The starting design was a nanobody set against a phage tail terminator family protein from Lactobacillus delbrueckii.

Target: MMDRDTIEEIAQVLQQIFGEDTVIYAENQPNGFKEPSFYVRNTYTNADYELAGYQFIKQNFQVIYFASEENANEQLVDVSNKLLAGFQYVGQDLALGKTCTADSTERTLDLQFFLQRRYATEEDDSEKMKGLDYNGRTK

Starting nanobody: QVQLVESGGGLVRTGGSLRLSCAASGSGLTYKSKKWYRQAPGLQREWIATILSSGTKIYASSVEGRFTGSRENEETVYLYLNNLEPEDTAVYYCEVVLEETGESYWGQGTQVTVSS

Computed backbone of the complex, before any changes:
Amino acid sequence: MMDRDTIEEIAQVLQQIFGEDTVIYAENQPNGFKEPSFYVRNTYTNADYELAGYQFIKQNFQVIYFASEENANEQLVDVSNKLLAGFQYVGQDLALGKTCTADSTERTLDLQFFLQRRYATEEDDSEKMKGLDYNGRTK
Amino acid sequence: QVQLVESGGGLVRTGGSLRLSCAASGSGLTYKSKKWYRQAPGLQREWIATILSSGTKIYASSVEGRFTGSRENEETVYLYLNNLEPEDTAVYYCEVVLEETGESYWGQGTQVTVSS
Repeated sequence: MMDRDTIEEIAQVLQQIFGEDTVIYAENQPNGFKEPSFYVRNTYTNADYELAGYQFIKQNFQVIYFASEENANEQLVDVSNKLLAGFQYVGQDLALGKTCTADSTERTLDLQFFLQRRYATEEDDSEKMKGLDYNGRTK
Repeated sequence: QVQLVESGGGLVRTGGSLRLSCAASGSGLTYKSKKWYRQAPGLQREWIATILSSGTKIYASSVEGRFTGSRENEETVYLYLNNLEPEDTAVYYCEVVLEETGESYWGQGTQVTVSS
């Protein structure tokens, strides 16, 4: 649901690595935009329920770099190296399973990774106050 | 309290350019982001760009690289609209999101009209 916030965090990491002039797109399929640039999307989310009020969520993301025509293959190698070295945390979460795939024909570099996040499913204040409310109330 | 003013709209011909400005001020406030939206008559408000306090810029692909955001300073961001088309006619809004509270403030909007 809050993929927008995570995408903003990913964009901040990209700017930290590549500088303030970095162009980043999101939300729609990439077409007709500037080169060089990045496109960021959430590819899928997988949820495994855990016991005792926690939910374990794995979110998969794709970061595509579109190289400009000049020295494109050098760009792809450089971007791959910088992403693998510098793309470690998204917010407080470690970026896991990083893979970079270059396509010299399309002039793209495709980074895929995932985040593992644990959420409390519900905070249950009644566990401290079971039996009665502040002065005798239950449920 | 946040004071927020958009400006820079107007009437332009197809192919023209405009620079929109969003100025936000308030005592002691830190901004997380400033975002640009537009709304054409009878349509839903559409997100266009986000400019984070770090300077990070994110764009909707729907504007096809014709729009560029920039951060001037803590108070002011710009949106450069290039190669304008009649379909870009809309009221353009700025949303400011506060760092500590996550609260949003909106301006009154600035009209952009693109004539054929």

Residues are numbered sequentially along each chain, not by an antibody scheme. All structures here were computed, as was every verdict on whether binding rose, fell or held steady.

The nanobody sat across a target helix and a nearby strand. From its CDR2 loop, L52, T56 and I58 rested on the helix face formed by E8, A11, Q12 and Q15, while Y59 made backbone hydrogen bonds with strand residues I24 and A26. In CDR1, K35 formed a salt bridge with the target's E8, close to the like-charged R4. Framework residues W47 and S61 reached the target's loop at E27 and N28.

## Mutant 1: I58A

The binder's I58 lay against the target's E8 and A11, and I58A cut it back to a methyl group. The result was a large predicted loss. The mutant could not be placed reliably on the target, so its contacts are unknown. Alanine probably left a gap where isoleucine had covered the helix.

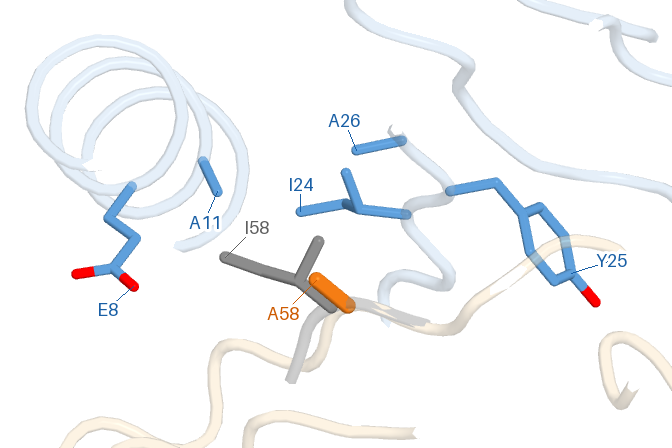
I58A overlaid on the earlier pose near target E8, A11 and I24 to A26, with the old side chain gray, the new one orange and target residues blue. In every panel, a dashed line is a polar contact in that particular model; a bond that most other predictions lack is treated as absent in the text.

## Mutant 2: T50D and G55K

In CDR2, T50 grazed the target's E8 and G55 grazed Q15. Together, T50D and G55K were computed to be strongly unfavorable, and the binding position became uncertain. An aspartate beside E8 could repel it, and lysine adds bulk where there was no side chain, but the pair does not reveal which mattered.

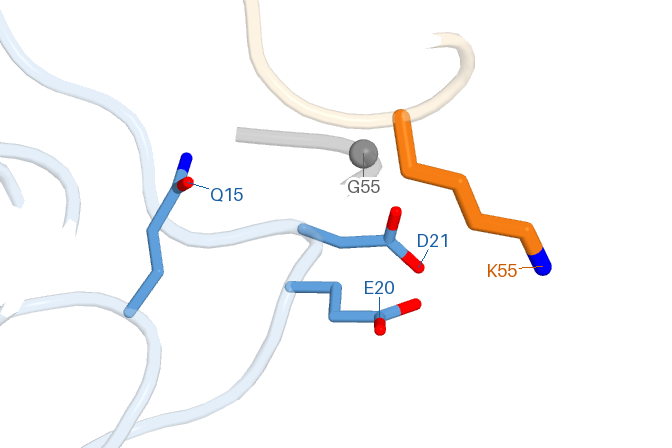
G55K with target Q15, E20 and D21.

## Mutant 3: T56W

The binder's T56 nestled against target A11, Q12 and Q15 and hydrogen-bonded to Q15. T56W was expected to hurt badly. No dependable complex emerged. Tryptophan is far larger than threonine and lacks its hydroxyl, so it may have both crowded the helix and given up a polar contact.

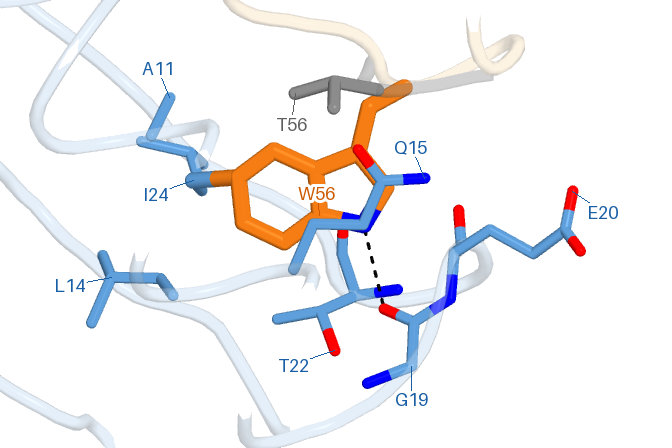
T56W among target residues including A11, L14, Q15 and I24.

## Mutant 4: S54D

S54, in CDR2, made only glancing contact with the target's Q12 and Q15. S54D was predicted to be beneficial, and this became the best design so far. The aspartate settled against Q12 and hydrogen-bonded to it. A carboxylate reaches farther than serine's hydroxyl and readily accepts a hydrogen bond from a glutamine amide, which plausibly explains the gain.

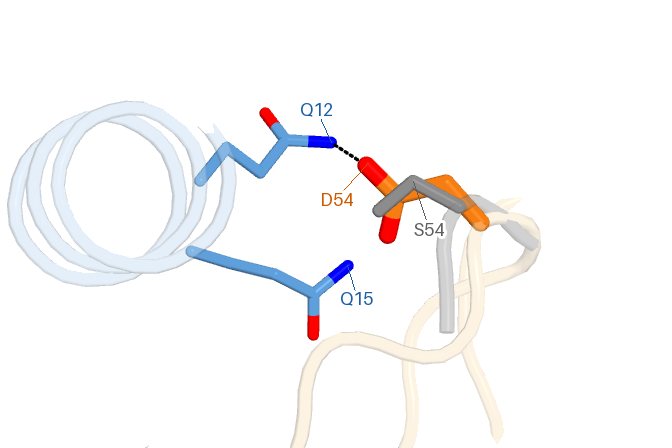
S54D with target Q12 and Q15.

## Mutant 5: L52K and K57S

With D54 carried forward, L52K replaced a leucine lying on the target's E8 and Q12, and K57S shortened a lysine that brushed Q15, E20 and I24. Predicted binding was much weaker, with no trustworthy placement. Losing leucine's compact hydrophobic surface, or lysine's charge near E20, could each be responsible.

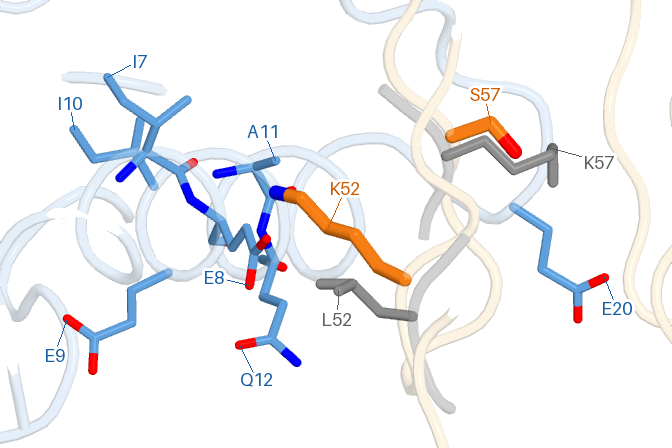
L52K and K57S overlaid on the earlier pose, with target residues including E8, A11, Q12 and E20.

## Mutant 6: T56L

The binder's T56 still touched target A11 and Q12 and hydrogen-bonded to Q15. T56L was predicted to be strongly deleterious, again leaving the complex ill-defined. Leucine is much smaller than tryptophan, yet both outgrow threonine and lack its hydroxyl. This site seems to favor a small, polar side chain.

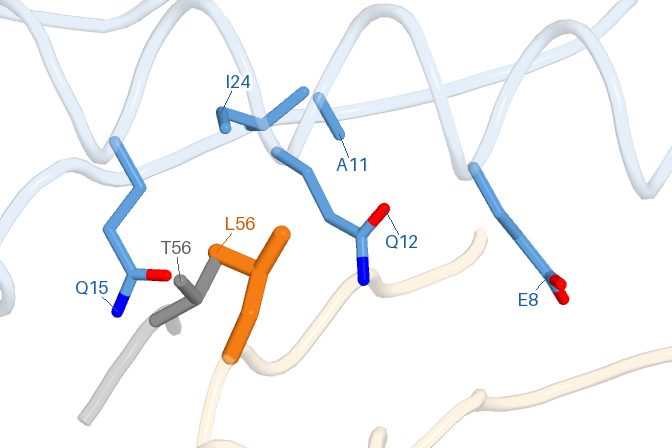
T56L with target E8, A11, Q12, Q15 and I24.

## Mutant 7: T50N and I58H

T50N altered the threonine at the edge of the target's E8, while I58H replaced the isoleucine in contact with E8, A11 and I24. The pair brought a large predicted loss and no credible docked arrangement. A flat, polar histidine may suit the nonpolar patch at A11 and I24 poorly, consistent with the alanine result, although T50N could also have contributed.

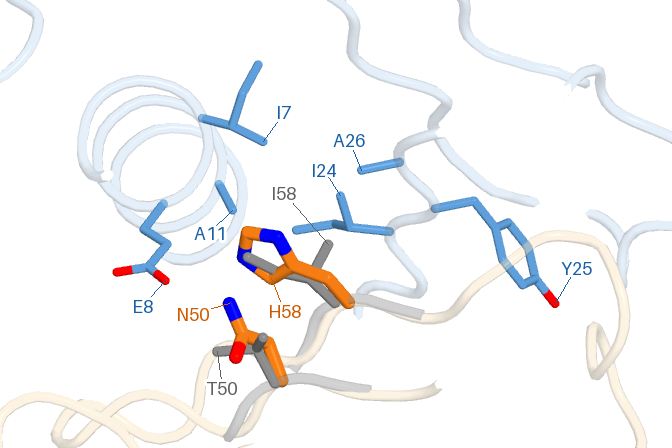
I58H and T50N overlaid on the earlier pose, with target I7, E8, A11 and I24 to A26.

## Mutant 8: S33K

S33, in CDR1, had no lasting contact with the target. S33K was predicted to be neutral and was not kept. The lysine formed salt bridges with target D5 and E8, but the binder's K35 lost its own bridge to E8, and S61 lost its hydrogen bond to the target's N28 backbone. The gains and losses may simply have cancelled.

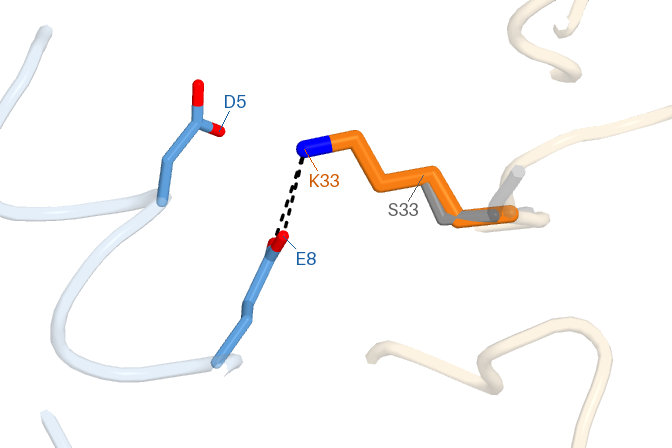
S33K with target D5 and E8.

## Mutant 9: K35R

The binder's K35 was salt-bridged to the target's E8. K35R was computed to be favorable and joined D54 in the best design so far. The arginine bridged both D5 and E8 and lay against R4, despite their like charges. The binder's T50 also came to rest on E8 and hydrogen-bond with it. Arginine's broad guanidinium group can engage neighboring carboxylates at once, which probably suited this acidic end of the helix.

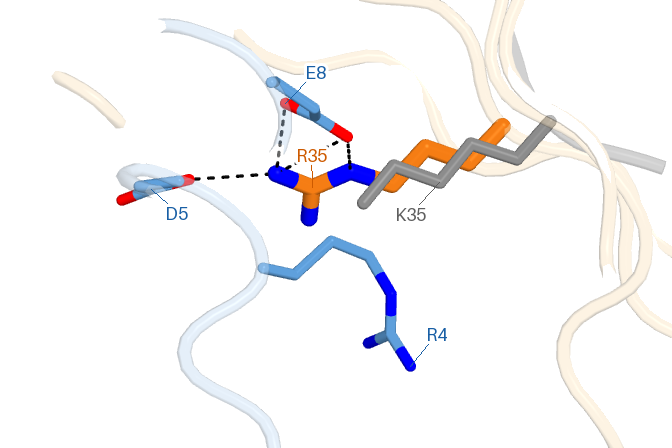
K35R with target R4, D5 and E8.

## Mutant 10: G55S

G55S added a small side chain to the CDR2 glycine that skimmed the target's Q15. Predicted binding was essentially unchanged, and glycine stayed. Serine made the same marginal contact, suggesting room for a small residue but little for it to grip.

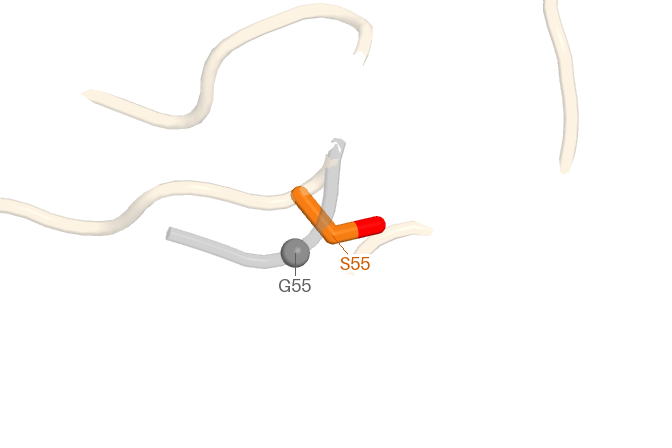
G55S, with no target residue near enough to be drawn.

## Mutant 11: K32Y

K32, in CDR1, had only a faint contact with the target's D5. K32Y was expected to hurt. The tyrosine found no steady partner, though the binder's S61 gained contact with target N28. Removing a positive charge near an acidic patch may have been costly, but the contacts say little about why.

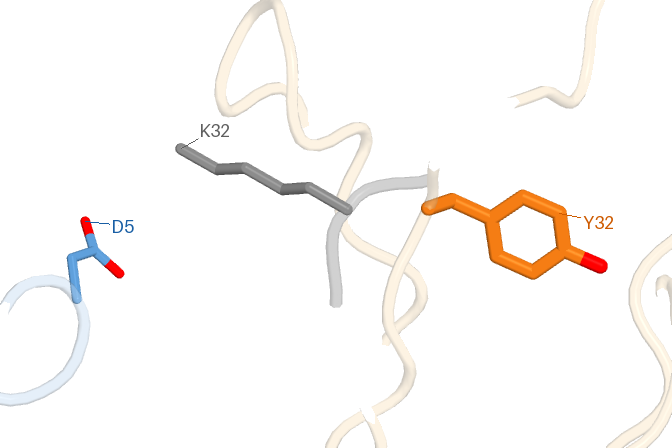
K32Y with target D5.

## Mutant 12: L52F

L52F put an aromatic ring in place of the binder's leucine on target E8 and Q12. It was computed to be strongly unfavorable. Phenylalanine touched the same residues, while the binder's I58 traded contact with E8 for A26, and R35 moved away from R4. The larger ring may have disturbed the fit, but these modest shifts do not explain so large a loss.

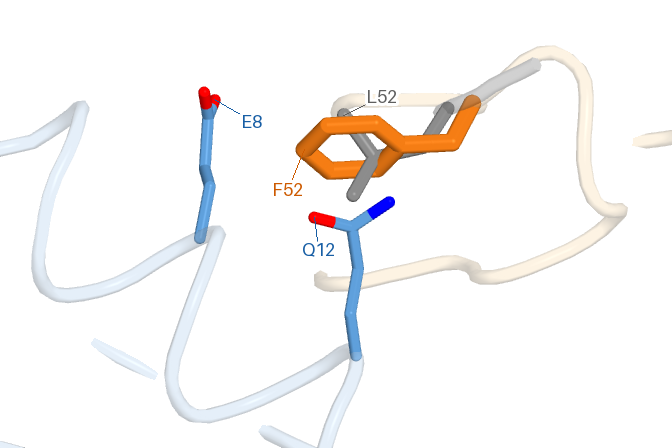
L52F with target E8 and Q12.

## Mutant 13: K57W

The binder's K57 only brushed target Q15, E20 and I24. K57W gave much weaker predicted binding, and no reliable placement was found. Such light contacts hardly account for that, although tryptophan did remove a positive charge near E20.

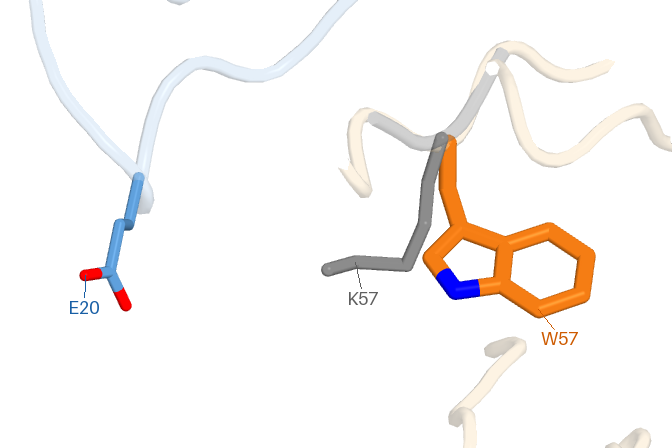
K57W overlaid on the earlier pose, with target E20.

## Mutant 14: K57I

K57I gave the same lysine, beside target Q15, E20 and I24, a smaller, branched replacement. This too was predicted to be strongly deleterious, with the complex unresolved. Serine (alongside L52K), tryptophan and isoleucine differ widely in size, so bulk is an unlikely common cause. Lysine's charge, or a role in shaping CDR2, fits better.

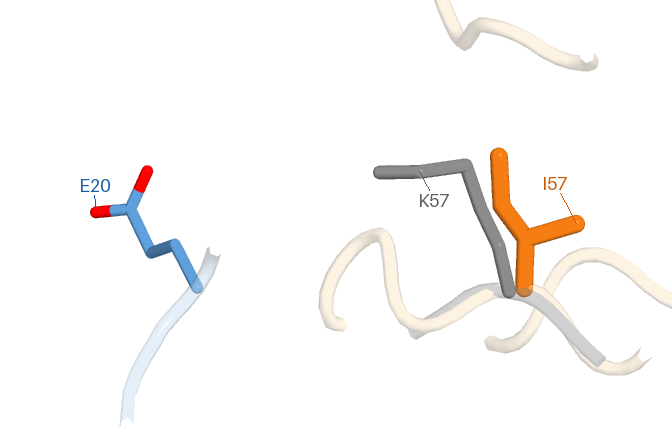
K57I overlaid on the earlier pose, with target E20.

## Mutant 15: S33K and K34M

In CDR1, S33 now grazed the target's E8, and K34 had no steady target contact. S33K with K34M produced a predicted gain, and both were kept. K33 bridged D5 and E8, M34 stayed out of the interface, and the binder's I58 shifted contact from E8 to A26. This time position 35, now arginine, retained its bridge to E8. Because S33K had been neutral earlier, the gain could reflect its pairing with R35, an indirect effect of M34, or both.

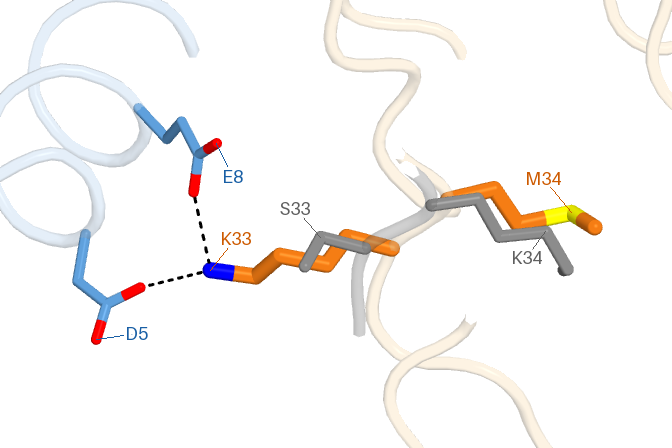
S33K and K34M with target D5 and E8.

## The final design

The best design overall carried S33K, K34M, K35R and S54D. Its predicted binding was much stronger than the starting design's, and its interface was modelled with confidence.

Final nanobody: QVQLVESGGGLVRTGGSLRLSCAASGSGLTYKKMRWYRQAPGLQREWIATILSDGTKIYASSVEGRFTGSRENEETVYLYLNNLEPEDTAVYYCEVVLEETGESYWGQGTQVTVSS

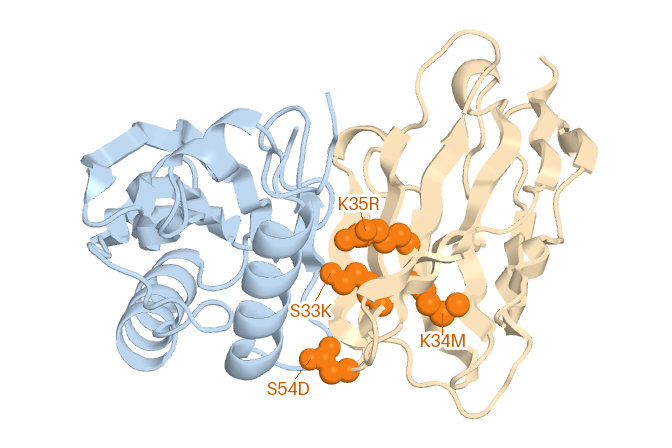
The final complex, with the target pale blue, the binder pale orange and the side chains that differ from the start as orange spheres.

## What this target wants

The predictions favored positive charge facing the target's D5 and E8, supplied by the binder's R35 and K33, with T50 hydrogen-bonding to E8. Farther along the helix they favored a hydrogen-bond acceptor at binder position 54 for Q12, and a small, polar threonine at 56 for Q15. Branched aliphatic side chains suited the middle: L52 over target E8 and Q12, and I58 against I7, A11, I24 and A26. The binder's Y59 paired its backbone with the target strand, while W47, S61, S62 and E64 extended the interface to the following loop, though none of these was varied.

The predictions argued against bulky hydrophobic residues at binder position 56, an aromatic ring at 52, and shrinking I58. They also favored keeping K57 and, less strongly, K32, even though both lysines made only slight contact with the target.